# Nanobody design review: a bacterial plasmid stabilization system protein

Target, a bacterial plasmid stabilization system protein: MSVATLSPRARNDLLAAIRWITKDNPAAARALREAVAATAGRIGVHPEIGMIRPDLADPPYRFVALTGFPYVIVYNSQRVPPRILRILHGAQDIPEVLREP

Starting nanobody: EVQLVESGGGLVQAGGFLRLSCELRGSTSSPYIVAWFRQAPGKEREFVAGMFIKYPNAEFVKGRFTISRDNAKSTVYLQMSSLKPEDTAIYFCARLPLGRNVLDPTKYEYWGRGTQVTVSS

Predicted complex (target, then binder):
Amino acid sequence: MSVATLSPRARNDLLAAIRWITKDNPAAARALREAVAATAGRIGVHPEIGMIRPDLADPPYRFVALTGFPYVIVYNSQRVPPRILRILHGAQDIPEVLREP
Amino acid sequence: EVQLVESGGGLVQAGGFLRLSCELRGSTSSPYIVAWFRQAPGKEREFVAGMFIKYPNAEFVKGRFTISRDNAKSTVYLQMSSLKPEDTAIYFCARLPLGRNVLDPTKYEYWGRGTQVTVSS
């Protein structure tokens, strides 16, 4: 069974999200890790479940909202296994964030 | 077809309260953000408050007022308290797909027609 992998940048995004949430709700950090793992599993089984969003980025990038949290997972669906590239807050300007190194 | 219908505007004295409603009509399978903007005469639209709708959560951004939702009625509310004359404006609700700048009105896909709020001295 295939599971999407996290890039180094996505791992750092996850750590940053955990640190931010832990300040207000320490119990939520475990739930956030579990939600990411579950979503990585879903992407691995169904690489096409995320939306194509040309307004955010060109294919092959796809976008799926993280269950229970206001974050969006950005992943490359054409890799085997699919690769999660970023985990970004859904209210920020994702195109601008993706242009930054 | 997606429609946003505002209501609840009116005339209120300074220090008063109003609750604005935004009825969300039309179906969608994707999560989105609903926000309130306001526009006073001669000014640009400015962000007031916003929240996530459908999935995965209820709210994330709060301005000076309070925003809430009634899922059973598919309605988002803006609760305004301690109103001042400078709060006089047309108030709009608008819908934004995830991943765009919530503060940028040019990124919003659907807008209501607006409801007038007038706060007298």

The site joins a target loop bearing M51, R53, D55 and L56, strands bearing F63, A65 and V72, the G68–P70 loop, and the stretch from H89 to P95. The binder's CDR1 starts beside target A65 and A91, CDR2 along G68–P70, and CDR3 between R53 and I94. Numbering is sequential along each chain, rather than by an antibody scheme.

All structures and outcomes here come from computation rather than measurement, so real binding may differ. Each variant is built on the incumbent, the best design so far.

## CDR3 and the target's G90–I94 backbone

G99->H alters a CDR3 glycine whose backbone hydrogen-bonds to the backbones of target G90 and I94. Versus the starting design, this variant is predicted to be much the weaker binder, and it is dropped. It has no reliable bound pose. Such close backbone pairing probably leaves little room for a side chain.

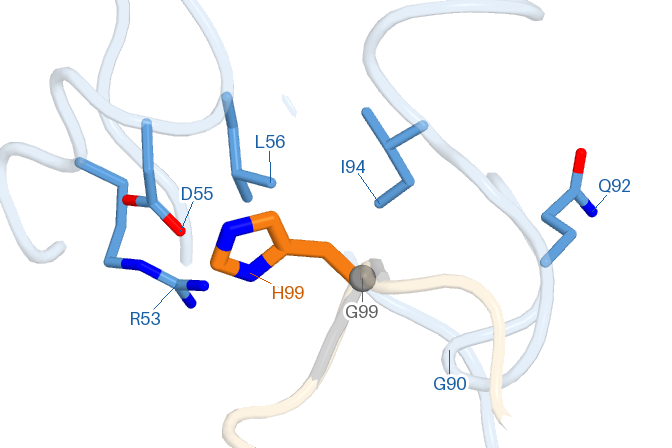
G99->H laid onto the incumbent's pose, with the old residue gray, the new one orange, and target residues including G90, Q92 and I94 blue. Only one of the repeated predictions is pictured each time, with dashes for its possible hydrogen bonds; the text goes by what most predictions agree on, which may be fewer bonds.

L98->G/G99->L changes the same glycine and its neighbor L98, which touches target V72 and makes a backbone hydrogen bond to target R53. The pair is expected to weaken affinity greatly. No convincing complex emerges. Losing the leucine at 98 and crowding 99 could each be responsible.

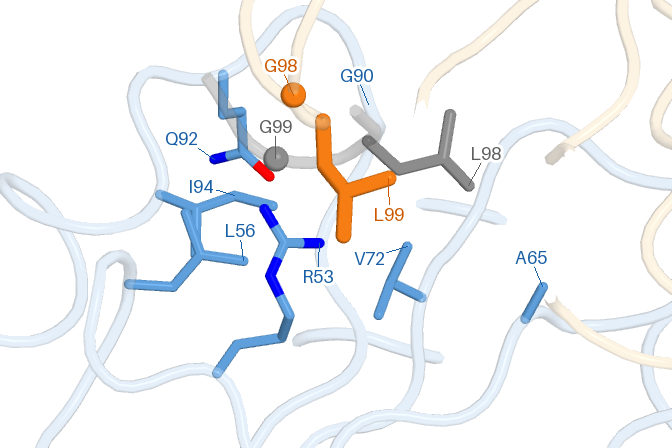
L98->G/G99->L near target R53, V72, G90 and I94.

P56->L/L98->I/G99->A revisits both positions and replaces a CDR2 proline lying against target G68 and F69. With these substitutions, predicted affinity falls steeply, and the starting design remains the incumbent. The pose is again uncertain. Even a methyl group may be too much at 99, although the accompanying changes prevent a firm conclusion.

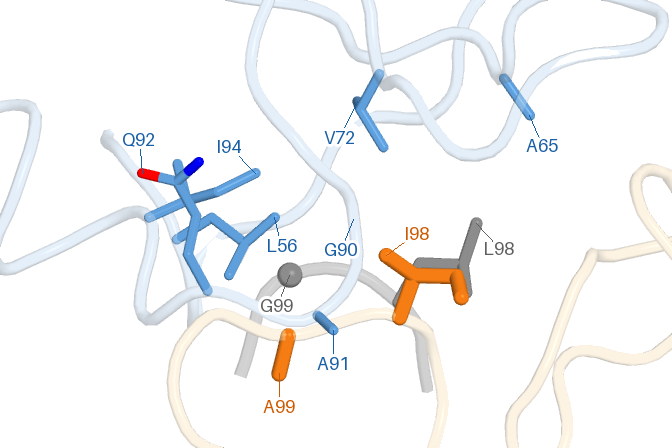
L98->I/G99->A laid onto the incumbent's pose, with target V72, G90 and I94.

## The hydrophobic patch around target F63 and V72

P31->N/N57->L/L98->F changes a CDR1 proline touching target A65, a CDR2 asparagine without a steady contact, and the leucine over target V72. Carrying these, the binder is expected to attach more firmly, and the variant becomes the incumbent.

Binder F98 keeps the backbone bond to target R53 and spreads across M51, L56, F63, V72 and G90. Binder N31 meets target M51, L57 reaches target A91, and Y55 bonds to the target's G68 backbone, while binder F52, F60 and R100 shed some contacts. An aromatic ring filling the hydrophobic patch is a plausible explanation, but the substitutions share the credit.

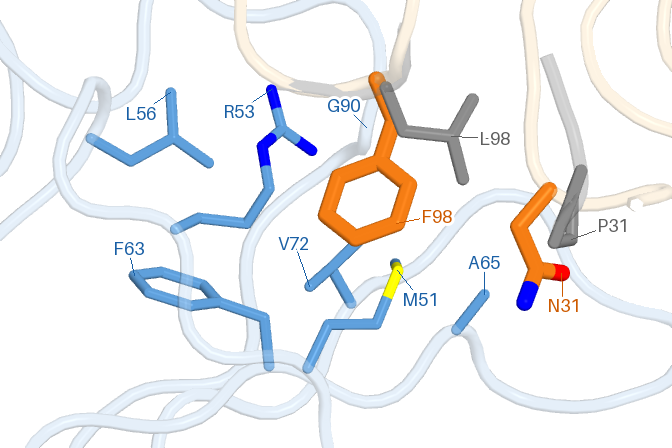
L98->F/P31->N with target M51, L56, F63, A65 and V72.

I53->W/Y55->W/F98->W puts tryptophan at three binder positions. I53 only grazes target L66 and F69, Y55 lies along target G68–P70, and F98 covers the patch. Versus the incumbent, this variant is predicted to bind about equally well, and it is not carried forward.

Binder W53 contacts target T67–F69 and bonds to the F69 backbone, W55 adds target A28, and W98 trades target G90 for A65. CDR3 also gains backbone bonds to target A91 and Q92. The larger rings fit, but the contacts do not explain why they bring no net benefit.

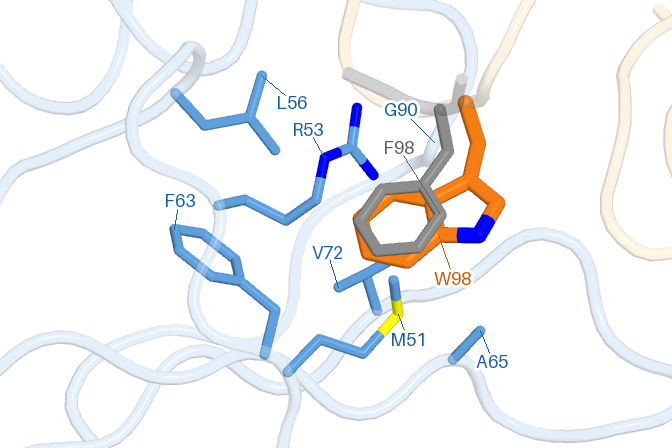
F98->W with target M51, L56, F63, A65 and V72.

## CDR3 beside target D55 and A91–D93

V102->P replaces a CDR3 valine resting against target A91. This substitution improves predicted affinity and is retained. The proline keeps that contact, and binder R100 gains a backbone bond to target Q92. In CDR2, I53 takes up a contact with target G68 as Y55 loses one. Proline restricts the backbone, so it may hold CDR3 in a shape suited to pairing with the target.

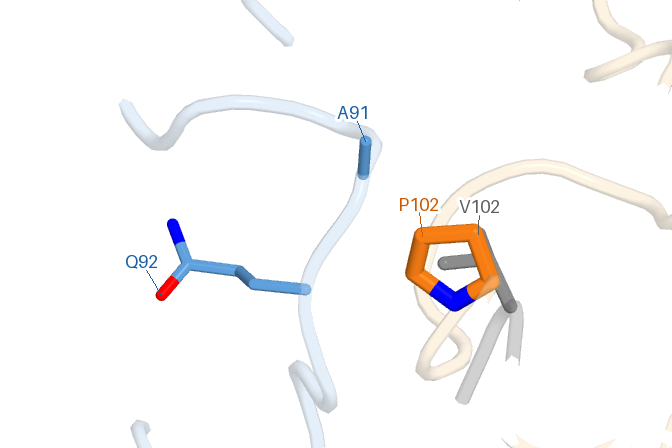
V102->P beside target A91 and Q92.

I53->G/R100->Y removes the CDR2 side chain touching target G68 and replaces an arginine that forms a salt bridge with target D93, touches P95 and pairs with the Q92 backbone. With this pair, affinity is expected to increase, giving a new incumbent.

Binder Y100 preserves the Q92 bond, hydrogen-bonds to target D55 and leans on target L56. Binder G53 has no steady contact, and Y55 loses its hold on target G68 and F69. Tyrosine's hydroxyl and ring seem well matched to an acid beside a leucine, perhaps outweighing an exposed salt bridge, though the glycine may also contribute.

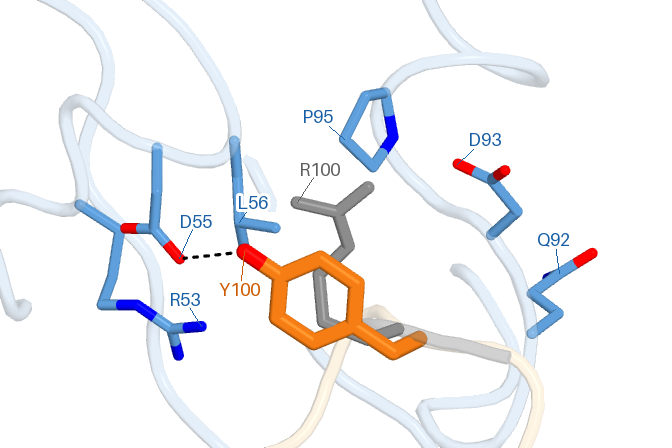
R100->Y with target D55, L56, Q92, D93 and P95.

## CDR1 and CDR2, with their CDR3 neighbors

F52->W/K54->L enlarges a CDR2 ring that sits against target P70, V72 and G90, and replaces a lysine with no steady contact. With these changes, the binder is modelled to attach far less firmly, so neither is kept. Binder W52 exchanges target V72 for Y71, L54 finds no partner, and Y55 regains target G68 and F69. The indole may fit poorly where phenylalanine sat, but an effect of the leucine cannot be excluded.

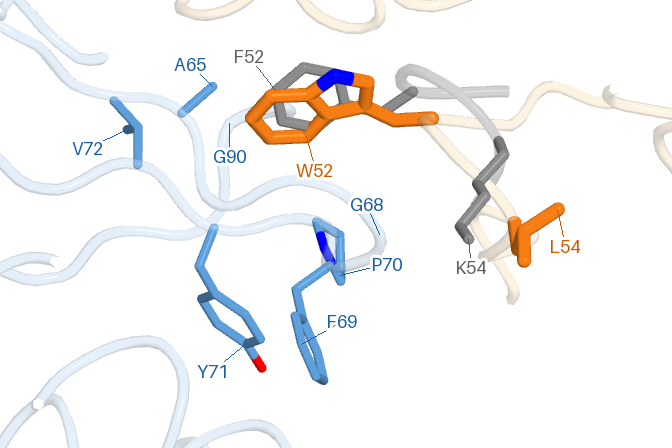
F52->W/K54->L near target P70, Y71, V72 and G90.

N31->P/F98->L/P102->E restores the starting residues at 31, which touches target M51, and at 98, over the patch, and puts an acid in place of the proline on target A91. Against the incumbent, this is predicted to be a far weaker binder. It lacks a dependable pose. Reduced patch coverage and a looser, charged CDR3 may compound each other.

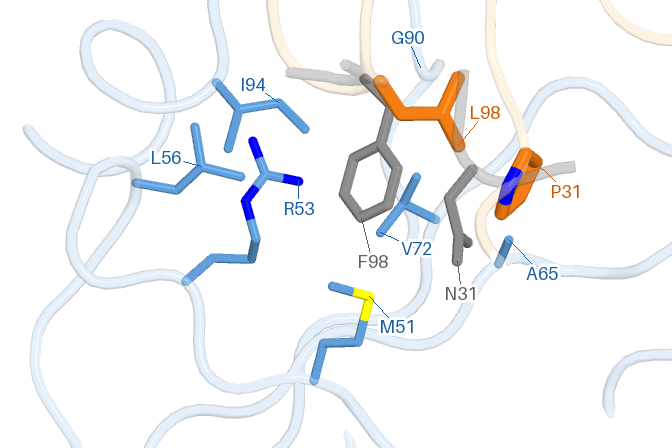
F98->L/N31->P near target M51, L56, A65 and V72.

S29->F/N31->I/K54->G changes the asparagine on target M51 and two binder residues without steady contacts, S29 in CDR1 and K54 in CDR2. The combination is expected to improve affinity, and all three substitutions go forward.

Binder I31 stays on target M51, while F29 and G54 make no lasting contact. Binder G53 now pairs with the target's F69 backbone, and Y55 returns to F69. Isoleucine is a natural partner for methionine, and adjacent glycines may let CDR2 settle closer, but neither effect is isolated.

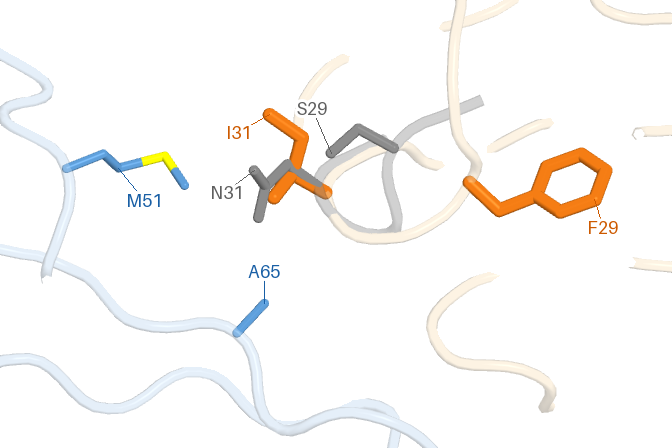
N31->I/S29->F with target M51 and A65.

I33->V/Y55->D/F98->M alters the CDR1 isoleucine on target A91, the tyrosine on target F69 and P70, and the ring over the patch. Here predicted affinity decreases, and the incumbent stands. Binder V33 keeps target A91, which F52 also reaches. However, the new aspartate touches only target P70, M98 misses target M51 and L56, and binder G53 loses its backbone bond. Less nonpolar coverage in both regions is the likely cost.

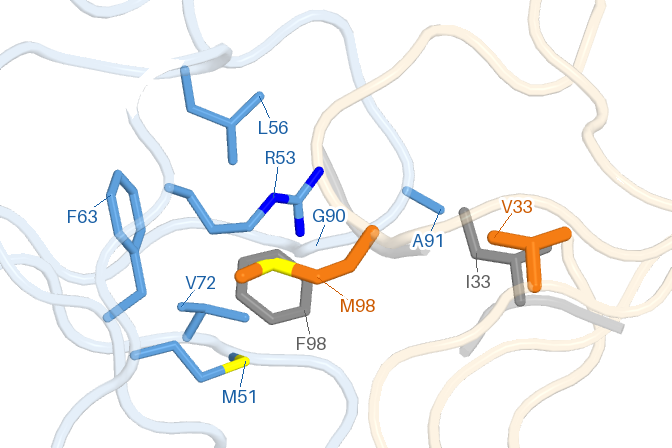
F98->M/I33->V with target M51, L56, F63, V72 and A91.

## CDR3 between target R53 and I94

G99->H/Y100->L changes the glycine paired with target G90 and I94 and the tyrosine engaging target D55, L56 and Q92. So modified, the binder is expected to hold on much less firmly. No trustworthy pose is found. Histidine at 99 was enough to produce this result earlier, so little can be learned about leucine at 100.

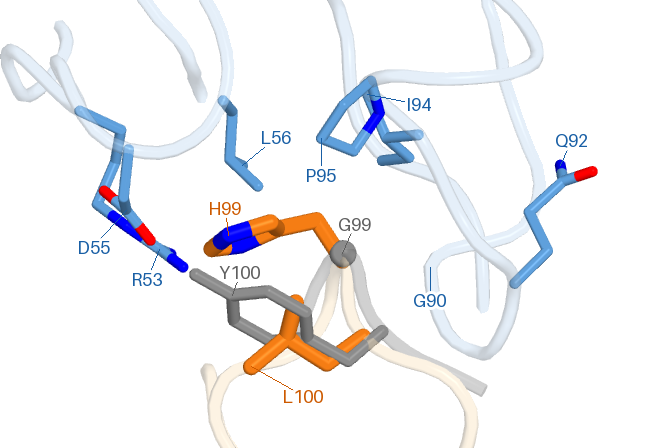
G99->H/Y100->L laid onto the incumbent's pose, with target D55, L56, G90 and I94.

F98->E/P102->W replaces the ring covering the patch and the proline touching target A91. Relative to the incumbent, the variant is predicted to bind far more weakly, and its placement is unresolved. Burying a carboxylate among nonpolar residues would be costly, and tryptophan may disturb the loop's shape.

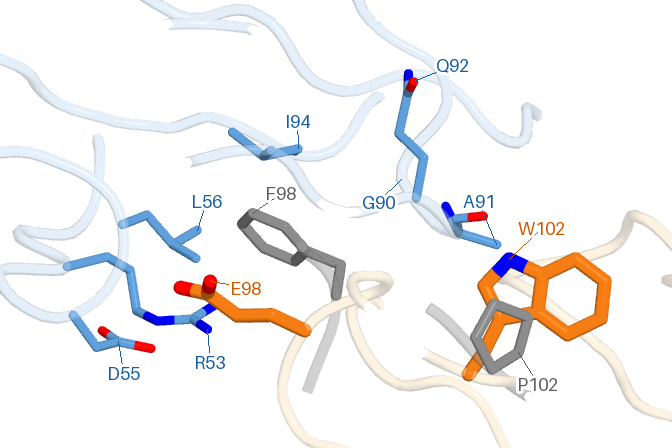
F98->E/P102->W laid onto the incumbent's pose, with target R53, L56, G90 and A91.

S30->G/F98->L/P102->R changes those same positions plus a CDR1 serine that just brushes target A65. These substitutions sharply weaken predicted affinity and leave no reliable pose. Leucine at 98 supported a complex in the starting design, so losing the proline may matter too, although it is never changed alone.

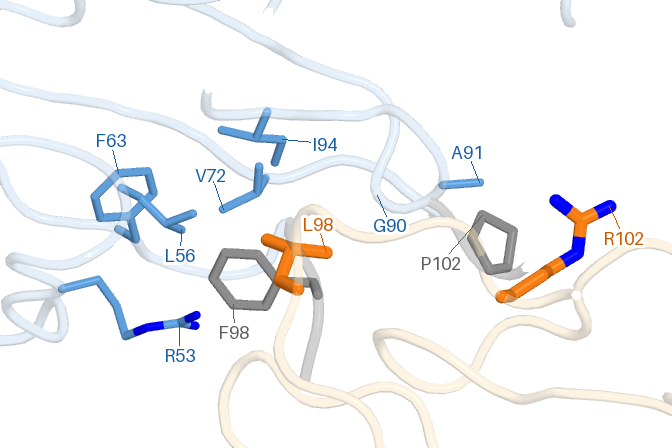
F98->L/P102->R near target L56, F63, V72 and A91.

I31->F/F98->L/Y100->R enlarges the residue on target M51 and restores the starting residues over the patch and beside target D55. With this set, affinity is expected to decrease, and the incumbent is unchanged. Binder F31 adds target V64 and A65, but L98 touches only V72 within the patch. Binder R100 recovers the salt bridge to target D93 while giving up D55 and L56. The added contacts apparently cannot make up for the two CDR3 rings.

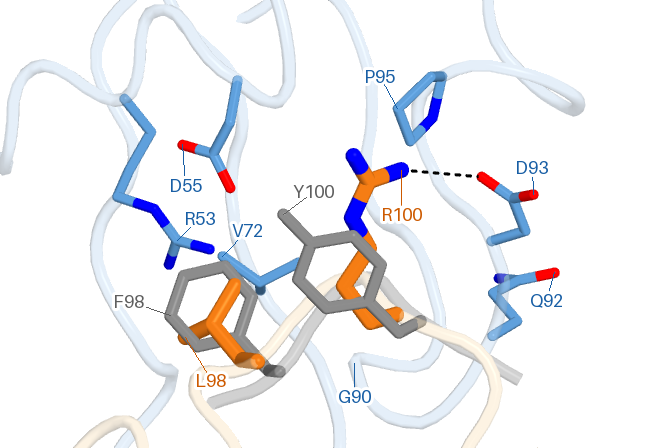
F98->L/Y100->R with target R53, D55, V72 and D93.

## The target's F69–P70 and D55 loops

Y55->L replaces the CDR2 tyrosine lying across target F69 and P70. Carrying leucine, the binder is predicted to attach less firmly, so tyrosine stays. Leucine retains target P70 but loses F69, as aspartate did. This isolated change suggests that an aromatic ring is better at spanning both.

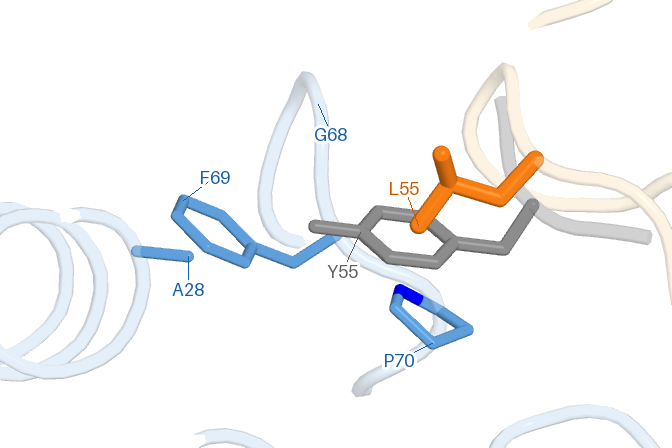
Y55->L beside target G68, F69 and P70.

G53->L/Y100->H changes the glycine paired with the target's F69 backbone and the tyrosine on target D55, L56 and Q92. Versus the incumbent, this is expected to be a much weaker binder. Binder L53 touches target F69 and P70 without the backbone bond, and Y55 bonds to target G68. Binder H100 keeps only the hydrogen bond to target D55. Lost backbone pairing and lost contact with target L56 may both matter; bulk at 53 is an incomplete explanation, since isoleucine and tryptophan fitted earlier.

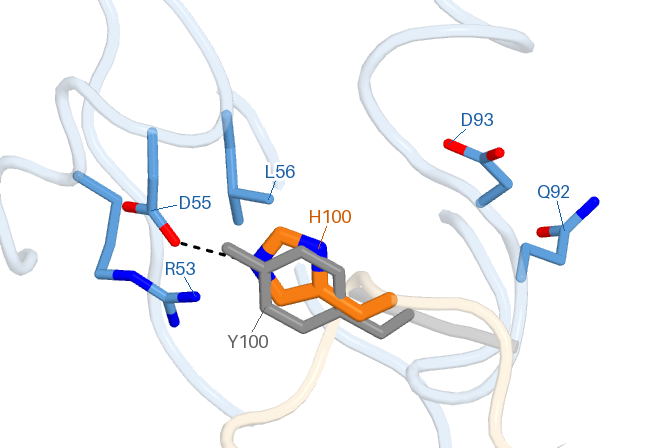
Y100->H with target D55, L56, Q92 and D93.

I31->N/F98->I/Y100->R alters the isoleucine on target M51, the ring over the patch and the tyrosine beside target D55. The set is predicted to weaken affinity greatly and is dropped. Binder N31 still meets target M51, and I98 keeps target R53 and V72 but none of the remaining patch. Binder R100 reaches target D93 and P95 without the Q92 bond. Removing both CDR3 rings again seems costly, perhaps worsened by isoleucine's branching near the backbone.

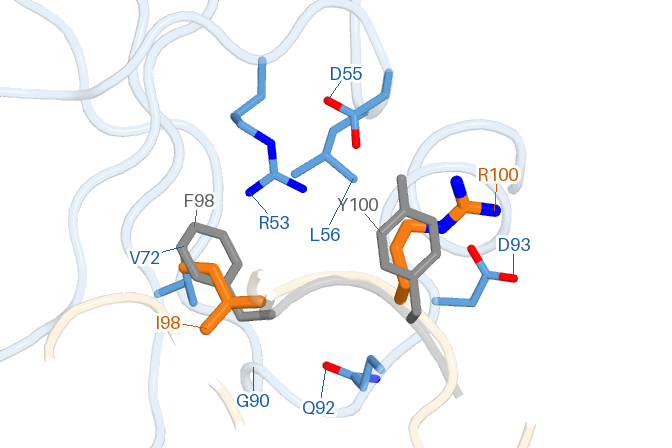
Y100->R/F98->I with target R53, D55, L56, V72 and D93.

## The resulting interface

The best design overall is the incumbent established by S29->F/N31->I/K54->G: EVQLVESGGGLVQAGGFLRLSCELRGSTFSIYIVAWFRQAPGKEREFVAGMFGGYPLAEFVKGRFTISRDNAKSTVYLQMSSLKPEDTAIYFCARLPFGYNPLDPTKYEYWGRGTQVTVSS

Relative to the start, it carries S29->F/P31->I/I53->G/K54->G/N57->L/L98->F/R100->Y/V102->P. It is predicted to bind far more strongly, with a confidently modelled interface.

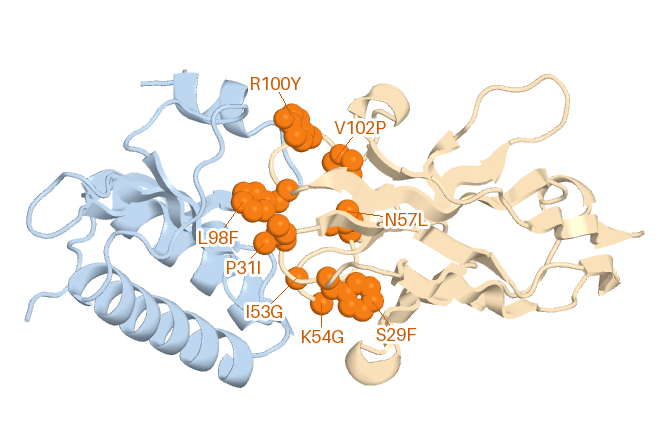
The final complex, with the target pale blue, the binder pale orange, and side chains that differ from the start as orange spheres.

The predictions favor a CDR3 with an aromatic residue at 98, glycine at 99, tyrosine at 100 and proline at 102. Binder F98 covers target M51, L56, F63 and V72, while G99 pairs with the G90 and I94 backbones. Binder Y100 engages target D55, L56 and Q92, and P102 rests on A91. The evidence is most direct for 99 and 102, since 98 and 100 only change alongside other positions.

Around that core, the predictions favor binder F52 against target P70, V72 and G90, an aromatic at 55 across F69 and P70, and a flexible G53–G54 turn. Nonpolar binder residues suit target M51 (I31) and A91 (I33 and L57), while the role of binder F29 is unexplained. The computed results argue against any side chain at 99, smaller or charged residues at 98 and 55, and replacing P102 with a bulky or charged residue. They also discourage tryptophan at 52 and giving up Y100 to regain the salt bridge with target D93.